An aromatic ring set between glycines, the phenylalanine of a surface loop, marked this site on the AraC effector-binding domain-containing protein from Candidatus Methanomassiliicoccus intestinalis.

Target sequence, possibly a single domain: MNYNAVIKEIPEYIMYCKSGVIADWDSLVEFIHSAADECLAANPDMECDDSAYNFITYPNGFGGDGNILLEYYEAVKAFGNETKSIKFKKIEKTKAVCVLHKGSYEGLKFAYAFAFQYLKENGYAMSEPPRECYIDGCWNKESVSEYLTEIQIPVDL

Starting 67-residue minibinder: EYTFKENSEKRLKELKTLSKETQDYLHEKIEEGNFAEAYDKLKEELGVKSPRVLRRFVFVLVFVLPR

Structure prediction before any mutation:
Amino acid sequence: MNYNAVIKEIPEYIMYCKSGVIADWDSLVEFIHSAADECLAANPDMECDDSAYNFITYPNGFGGDGNILLEYYEAVKAFGNETKSIKFKKIEKTKAVCVLHKGSYEGLKFAYAFAFQYLKENGYAMSEPPRECYIDGCWNKESVSEYLTEIQIPVDL
Amino acid sequence: EYTFKENSEKRLKELKTLSKETQDYLHEKIEEGNFAEAYDKLKEELGVKSPRVLRRFVFVLVFVLPR
Repeated sequence: MNYNAVIKEIPEYIMYCKSGVIADWDSLVEFIHSAADECLAANPDMECDDSAYNFITYPNGFGGDGNILLEYYEAVKAFGNETKSIKFKKIEKTKAVCVLHKGSYEGLKFAYAFAFQYLKENGYAMSEPPRECYIDGCWNKESVSEYLTEIQIPVDL
Repeated sequence: EYTFKENSEKRLKELKTLSKETQDYLHEKIEEGNFAEAYDKLKEELGVKSPRVLRRFVFVLVFVLPR
């Protein structure tokens, strides 16, 4: 597995987010779709940002032994109507160490290990939980080996 | 963040049950980029199979319990 780290400046975005809990990874796509559906129901005229930027993050650091606490974020053009579970936030511009992973989601552990060691070697401090950006997946690839995920770790220099 | 570190205290305690030799092996493998060997050792010593728990142990080894 050959990894490279790239420093990116991620622009400021207006994003909606939904926090939730899932029992297993099989429920991840359903969680994302439910977040989008709930937001759209409250905001029928909502437009996604031109970038299509969206990600999953784990506020408790990848979860523990049980259920998985996660948050979904998607960039939109404007603040909209909140629900009980959908909140809107301005996500500030940030620098992040970014690592691309090609392959199964189980294999993400190798990308994370590389990214964490890269942060340590370069003296970067993690400022926020990692963001998982799913670029290619089951919706557009036939093989798990072709899935593409970018891990973005916000850092303080 | 404090919340992100919260689950690390459990993993830190588990790592501290390992011999110093085992802890050094894990650090050395991570520093060399030999992550498969580090993960295999964690699975053997602590009985962990979950990829997300394994990610947490590496986070702890790198940032919370460094050499």

That residue, target F62, lay against binder F4, R52 and R55, while the binder's third and fourth helices covered a helical stretch of the target from E106 to K120. All structures and binding outcomes here were computed from modelled interfaces, not measured.

## Design 1: position 52

The first substitution was R to K at position 52, in the fourth helix, where arginine rested on target W25, F62 and I68. Predicted affinity fell sharply from the start. No reliable pose emerged, leaving it unclear why lysine failed despite preserving the charge.

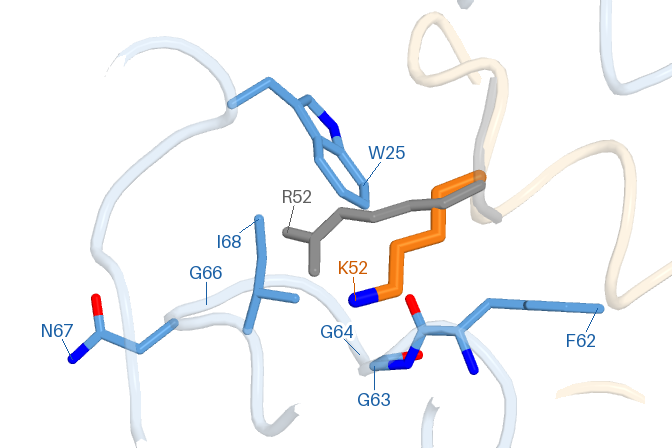
R to K at position 52, overlaid on the earlier pose near target W25, F62 and I68, with the old side chain gray, the new orange and target residues blue. In every panel, a dashed line is a polar contact in that particular model; only those that persist from model to model count as bonds in the text.

## Design 2: position 56

R to S at position 56 shortened a fourth-helix residue that grazed target N60, G61 and F62. The modelled interaction got stronger, making this the running best. Serine hydrogen-bonded to the backbone of target G63, and binder R55 reached target W25. A small polar group probably fitted this loop more easily.

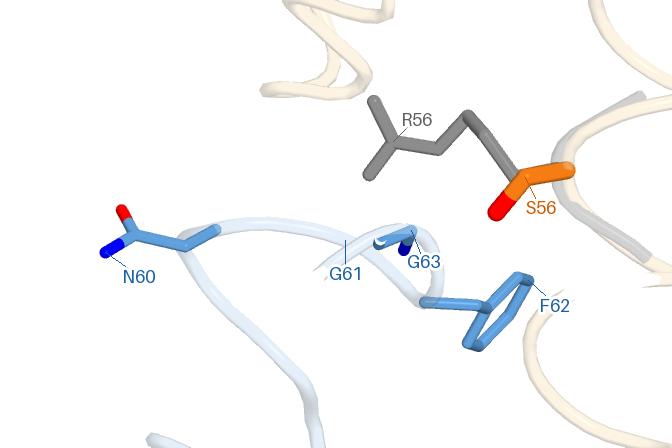
R to S at position 56, beside target N60, G61, F62 and G63.

## Design 3: position 62

V to Y at position 62 enlarged a fourth-helix residue lying against target F116 and K120. The design was predicted to bind far worse than the running best. It could not be placed with confidence; perhaps the ring needed more room than was available.

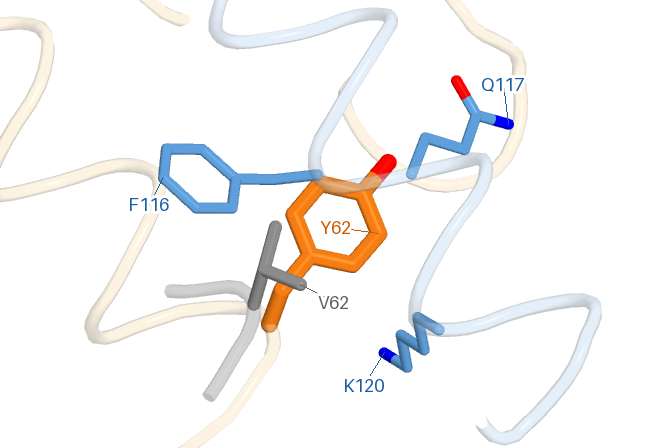
V to Y at position 62, with target F116, Q117 and K120.

## Design 4: position 11

R to Y at position 11 replaced a first-helix residue salt-bridged to target D65. Computed binding stayed about level, and the substitution was not kept. Tyrosine brushed target G63 and G64, binder V53 met target G64, and binder S56 lost its hydrogen bond. Gains and losses may have cancelled.

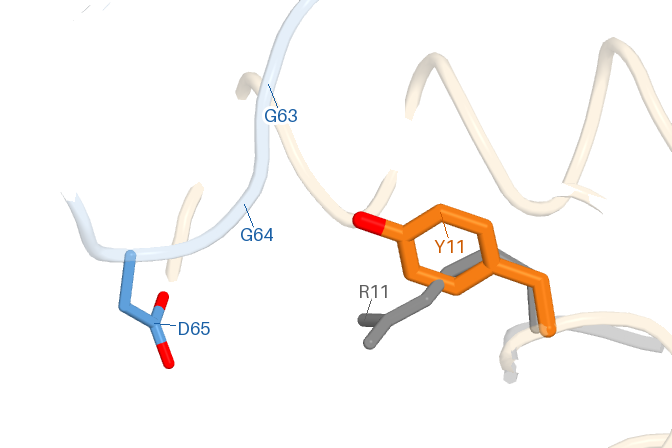
R to Y at position 11, near target G63, G64 and D65.

## Design 5: position 55

Next came R to Y at position 55, where the fourth-helix arginine touched target W25, F62, K109 and Y112 and formed a salt bridge with E132. The modelled interaction got much weaker. No dependable pose remained, possibly because a rigid ring could not follow the flexible arginine's path.

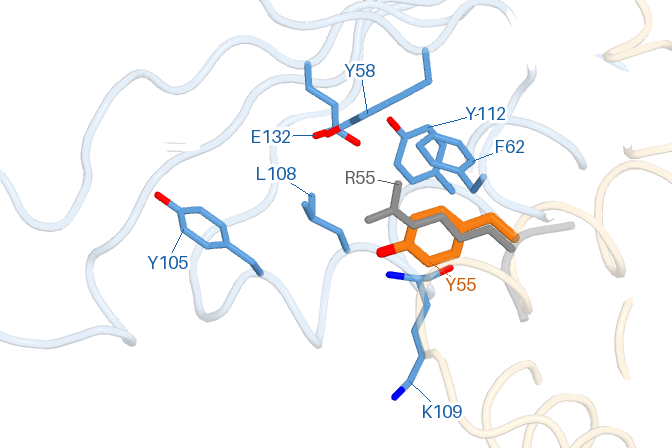
R to Y at position 55, among target F62, K109, Y112 and E132.

## Design 6: position 6

E to Y at position 6 changed a first-helix residue with no consistent target contact. Predicted affinity hardly moved, so glutamate stayed. The ring settled on target G61 and F62, but binder R55 left target W25, perhaps offsetting the gain.

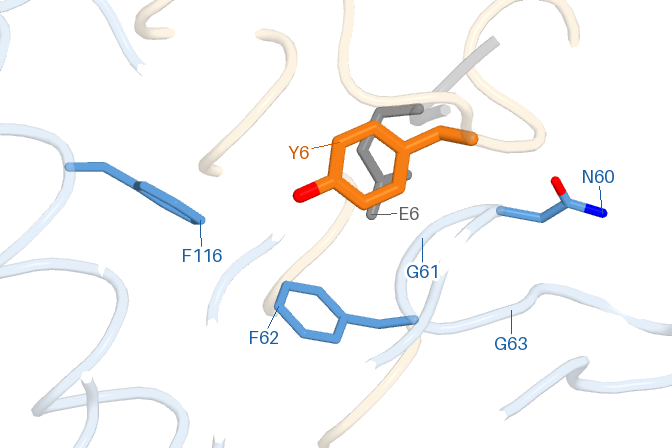
E to Y at position 6, near target N60, G61 and F62.

## Design 7: position 1

E to M at position 1 altered the binder's terminal loop at a residue lacking a steady partner. Computed binding went up, and this became the running best. Methionine only skimmed target M126, and binder S56 lost its bond to target G63, so the contacts explained little. Removing negative charge may have helped.

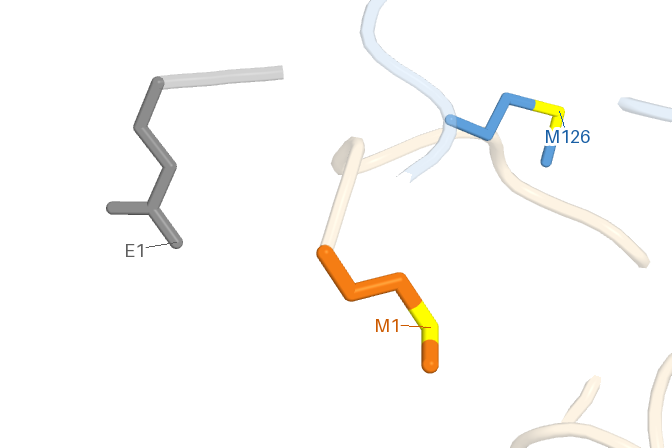
E to M at position 1, near target M126, with the old binder overlaid on the new pose.

## Design 8: position 59

F to W at position 59 enlarged a fourth-helix ring seated on target F116 and M126. The design was predicted to bind worse and was set aside. Tryptophan kept the same partners, so the contacts did not explain the loss, though its shape may have fitted less well.

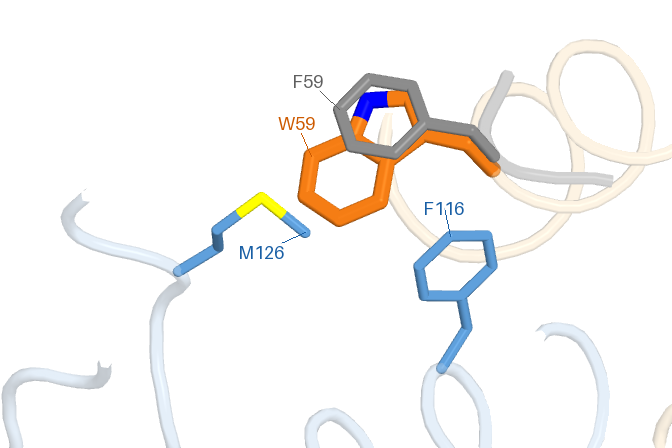
F to W at position 59, with target F116 and M126.

## Design 9: positions 1, 5 and 55

This design combined M to R at position 1, K to L at position 5 and R to Y at position 55. In the terminal loop, M1 had grazed target M126 and K5 had no regular partner; R55 had held its packing and its salt bridge to target E132. Predicted affinity fell steeply. No trustworthy pose emerged. Y55, already damaging alone, was the likely cause, although the other substitutions were never isolated.

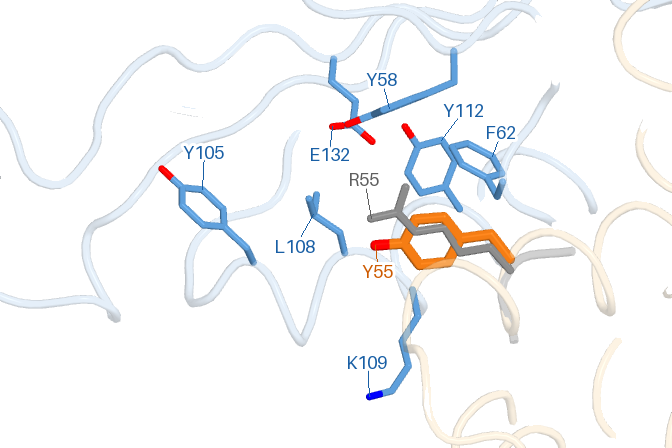
R to Y at position 55, surrounded by target F62, K109, Y112 and E132.

## Design 10: position 59

F to V at position 59 shrank the side chain covering target F116 and M126. Computed binding went down sharply. Valine reached target F116 but no longer M126. With tryptophan also unfavorable, phenylalanine seemed to offer the best balance of reach and bulk.

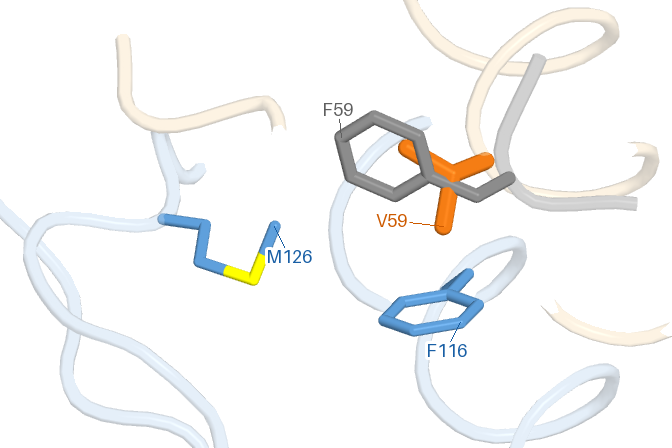
F to V at position 59, beside target F116 and M126.

## Design 11: position 51

P to D at position 51 replaced a proline that leaned on target E106 early in the fourth helix. Predicted affinity rose, giving a new running best. Aspartate lay against target K109 and formed a salt bridge with it, a charge pairing that plausibly drove the gain. Binder N7 also gained packing and a hydrogen bond to the backbone of target G63.

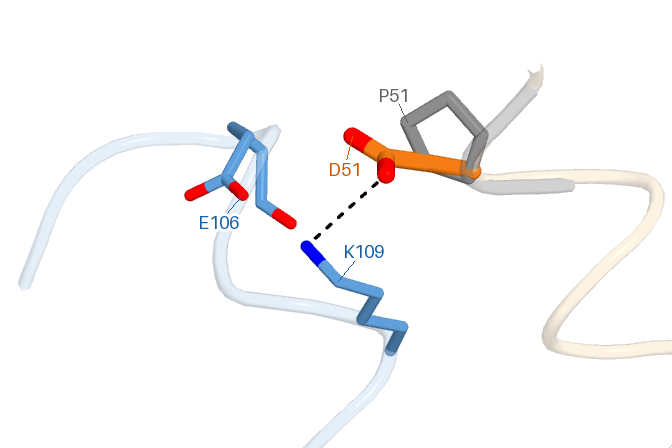
P to D at position 51, with target E106 and K109.

## Design 12: positions 4, 30 and 31

F to T at position 4 came with I to T at position 30 and E to Y at position 31. The loop residue F4 had nestled against target N60, G61, F62 and P130. In the second helix, I30 had grazed target Q117, and E31 target Q117 and E121. The modelled interaction got far weaker, with no reliable pose. Losing the F4 ring was a plausible cause, but the effects could not be separated.

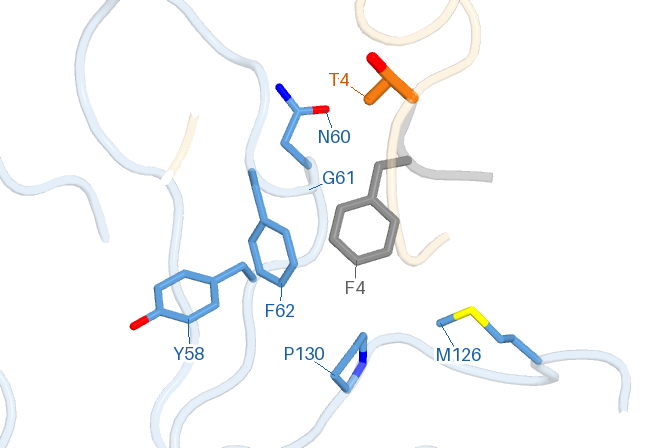
F to T at position 4, among target N60, G61, F62 and P130.

## Design 13: position 6

E to N at position 6 neutralized a residue that by now brushed target N60. Computed binding was essentially unchanged, and the running best stood. Asparagine found no lasting partner, binder Y2 met target S127, and binder N7 lost its hydrogen bond. As with tyrosine, the position appeared tolerant.

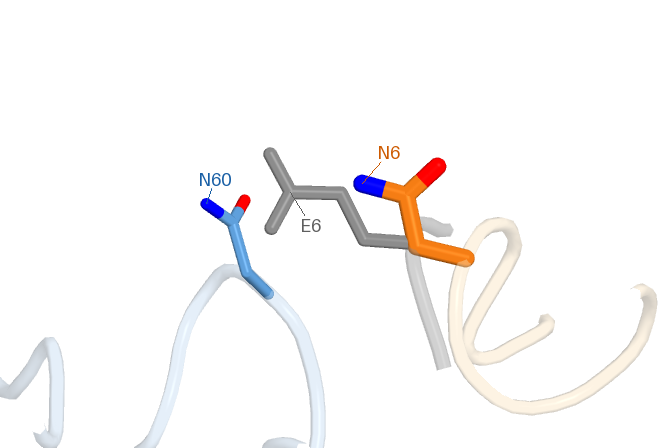
E to N at position 6, near target N60.

## Design 14: position 50

S to D at position 50 changed a loop residue just before the fourth helix that had no stable target contact. The design was predicted to bind better and became the running best. Aspartate hydrogen-bonded to target W25, whose indole NH probably suited a carboxylate. Elsewhere, binder M1 settled on target A125 and M126, binder F4 reached target M126, and binder N7 lost its packing on target G63.

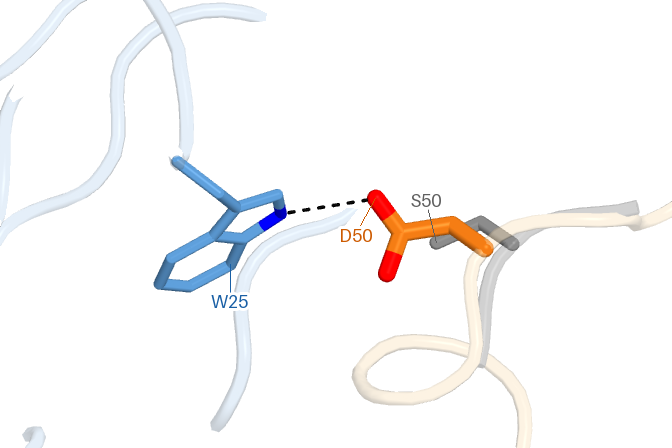
S to D at position 50, beside target W25.

## Design 15: positions 7, 52 and 55

N to T at position 7 joined R to G at position 52 and R to V at position 55. N7 had bonded to the backbone of target G63, R52 had rested on target W25 and F62, and R55 had touched target F62, K109 and Y112 while pairing with E132. The modelled interaction got stronger, and all three were carried forward.

Threonine bonded to the backbone of target N60, and glycine only grazed target F62. Valine gave up the salt bridge but kept the packing and added target F116. Binder F4 traded target P130 for P59, and binder M1 lost its packing. Compact valine may have fitted where tyrosine could not, but no single substitution could be credited.

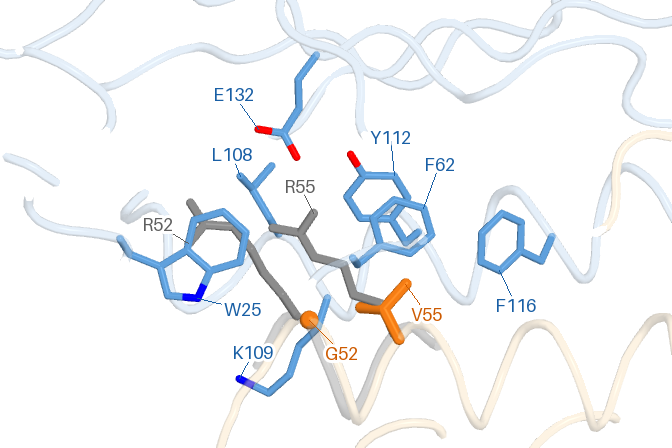
R to V at position 55 and R to G at position 52, with target W25, F62, K109, Y112, F116 and E132.

## Design 16: position 35

F to Y at position 35 added a hydroxyl to a third-helix ring lying on target F110, A113 and F114. Predicted affinity held roughly steady, so phenylalanine remained. Tyrosine kept those partners, suggesting that the ring mattered more than the hydroxyl. The backbone of binder V62 also gained a hydrogen bond to target K120.

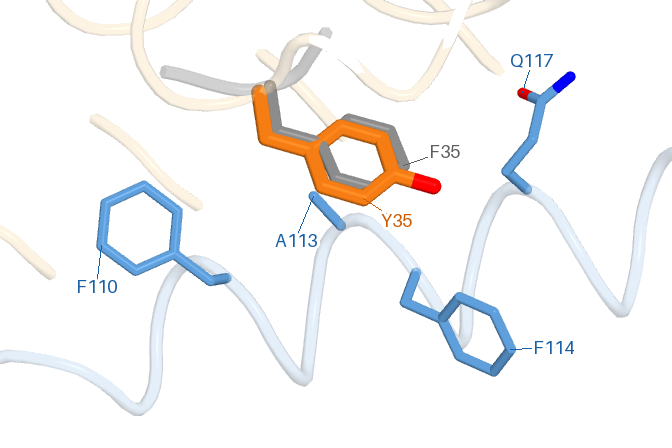
F to Y at position 35, with target F110, A113 and F114.

## Design 17: position 2

Y to E at position 2 replaced a loop residue that lay on target M126, E128 and P129, hydrogen-bonded to the backbone of target P59, and paired backbone to backbone with target M126. Computed binding went down heavily. The pose became uncertain; glutamate probably sacrificed the ring's packing and may have repelled target E128.

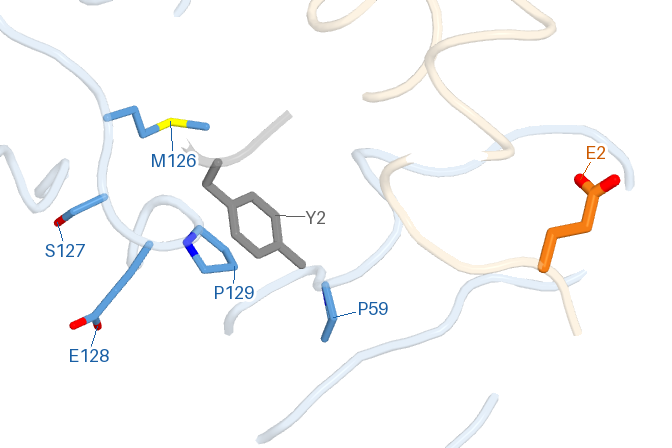
Y to E at position 2, overlaid on the earlier pose near target P59, M126, E128 and P129.

## What the predictions favored

Design 15 was the overall best, predicted to bind far better than the start. It carried the new residues M1, T7, D50, D51, G52, V55 and S56.

Final sequence: MYTFKETSEKRLKELKTLSKETQDYLHEKIEEGNFAEAYDKLKEELGVKDDGVLVSFVFVLVFVLPR

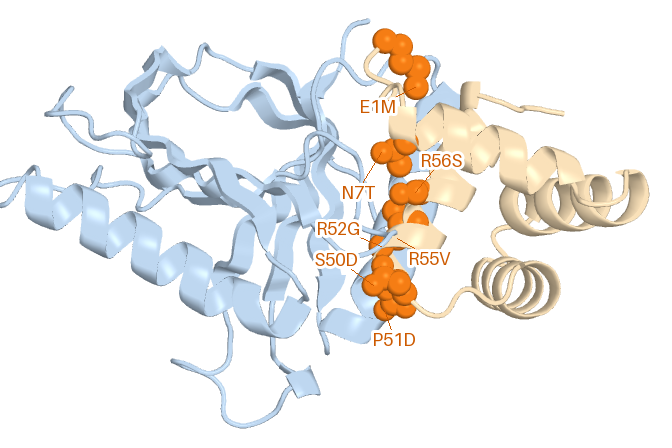
The whole final complex, with the target pale blue, the binder pale orange and side chains that differ from the start as orange spheres.

The predictions favored a largely hydrophobic interface. Aromatic rings at binder positions 2 and 4 covered the target's loops, while those at 35 and 39 lay around target F110 and A113. The fourth helix supplied compact valines at 55, 58 and 62 and phenylalanines at 59 and 63, most converging on target F116.

Around that core, the favored design placed aspartates at 50 and 51 against target W25 and K109, lysine at 10 against target D65, and small polar residues at 7 and 56. The arginines at 52 and 55 were dispensable, at least in the combination tried. The predictions argued against tyrosine at 55 or 62, tryptophan or valine at 59, lysine at 52, glutamate at 2 and, less certainly, removing the ring at 4.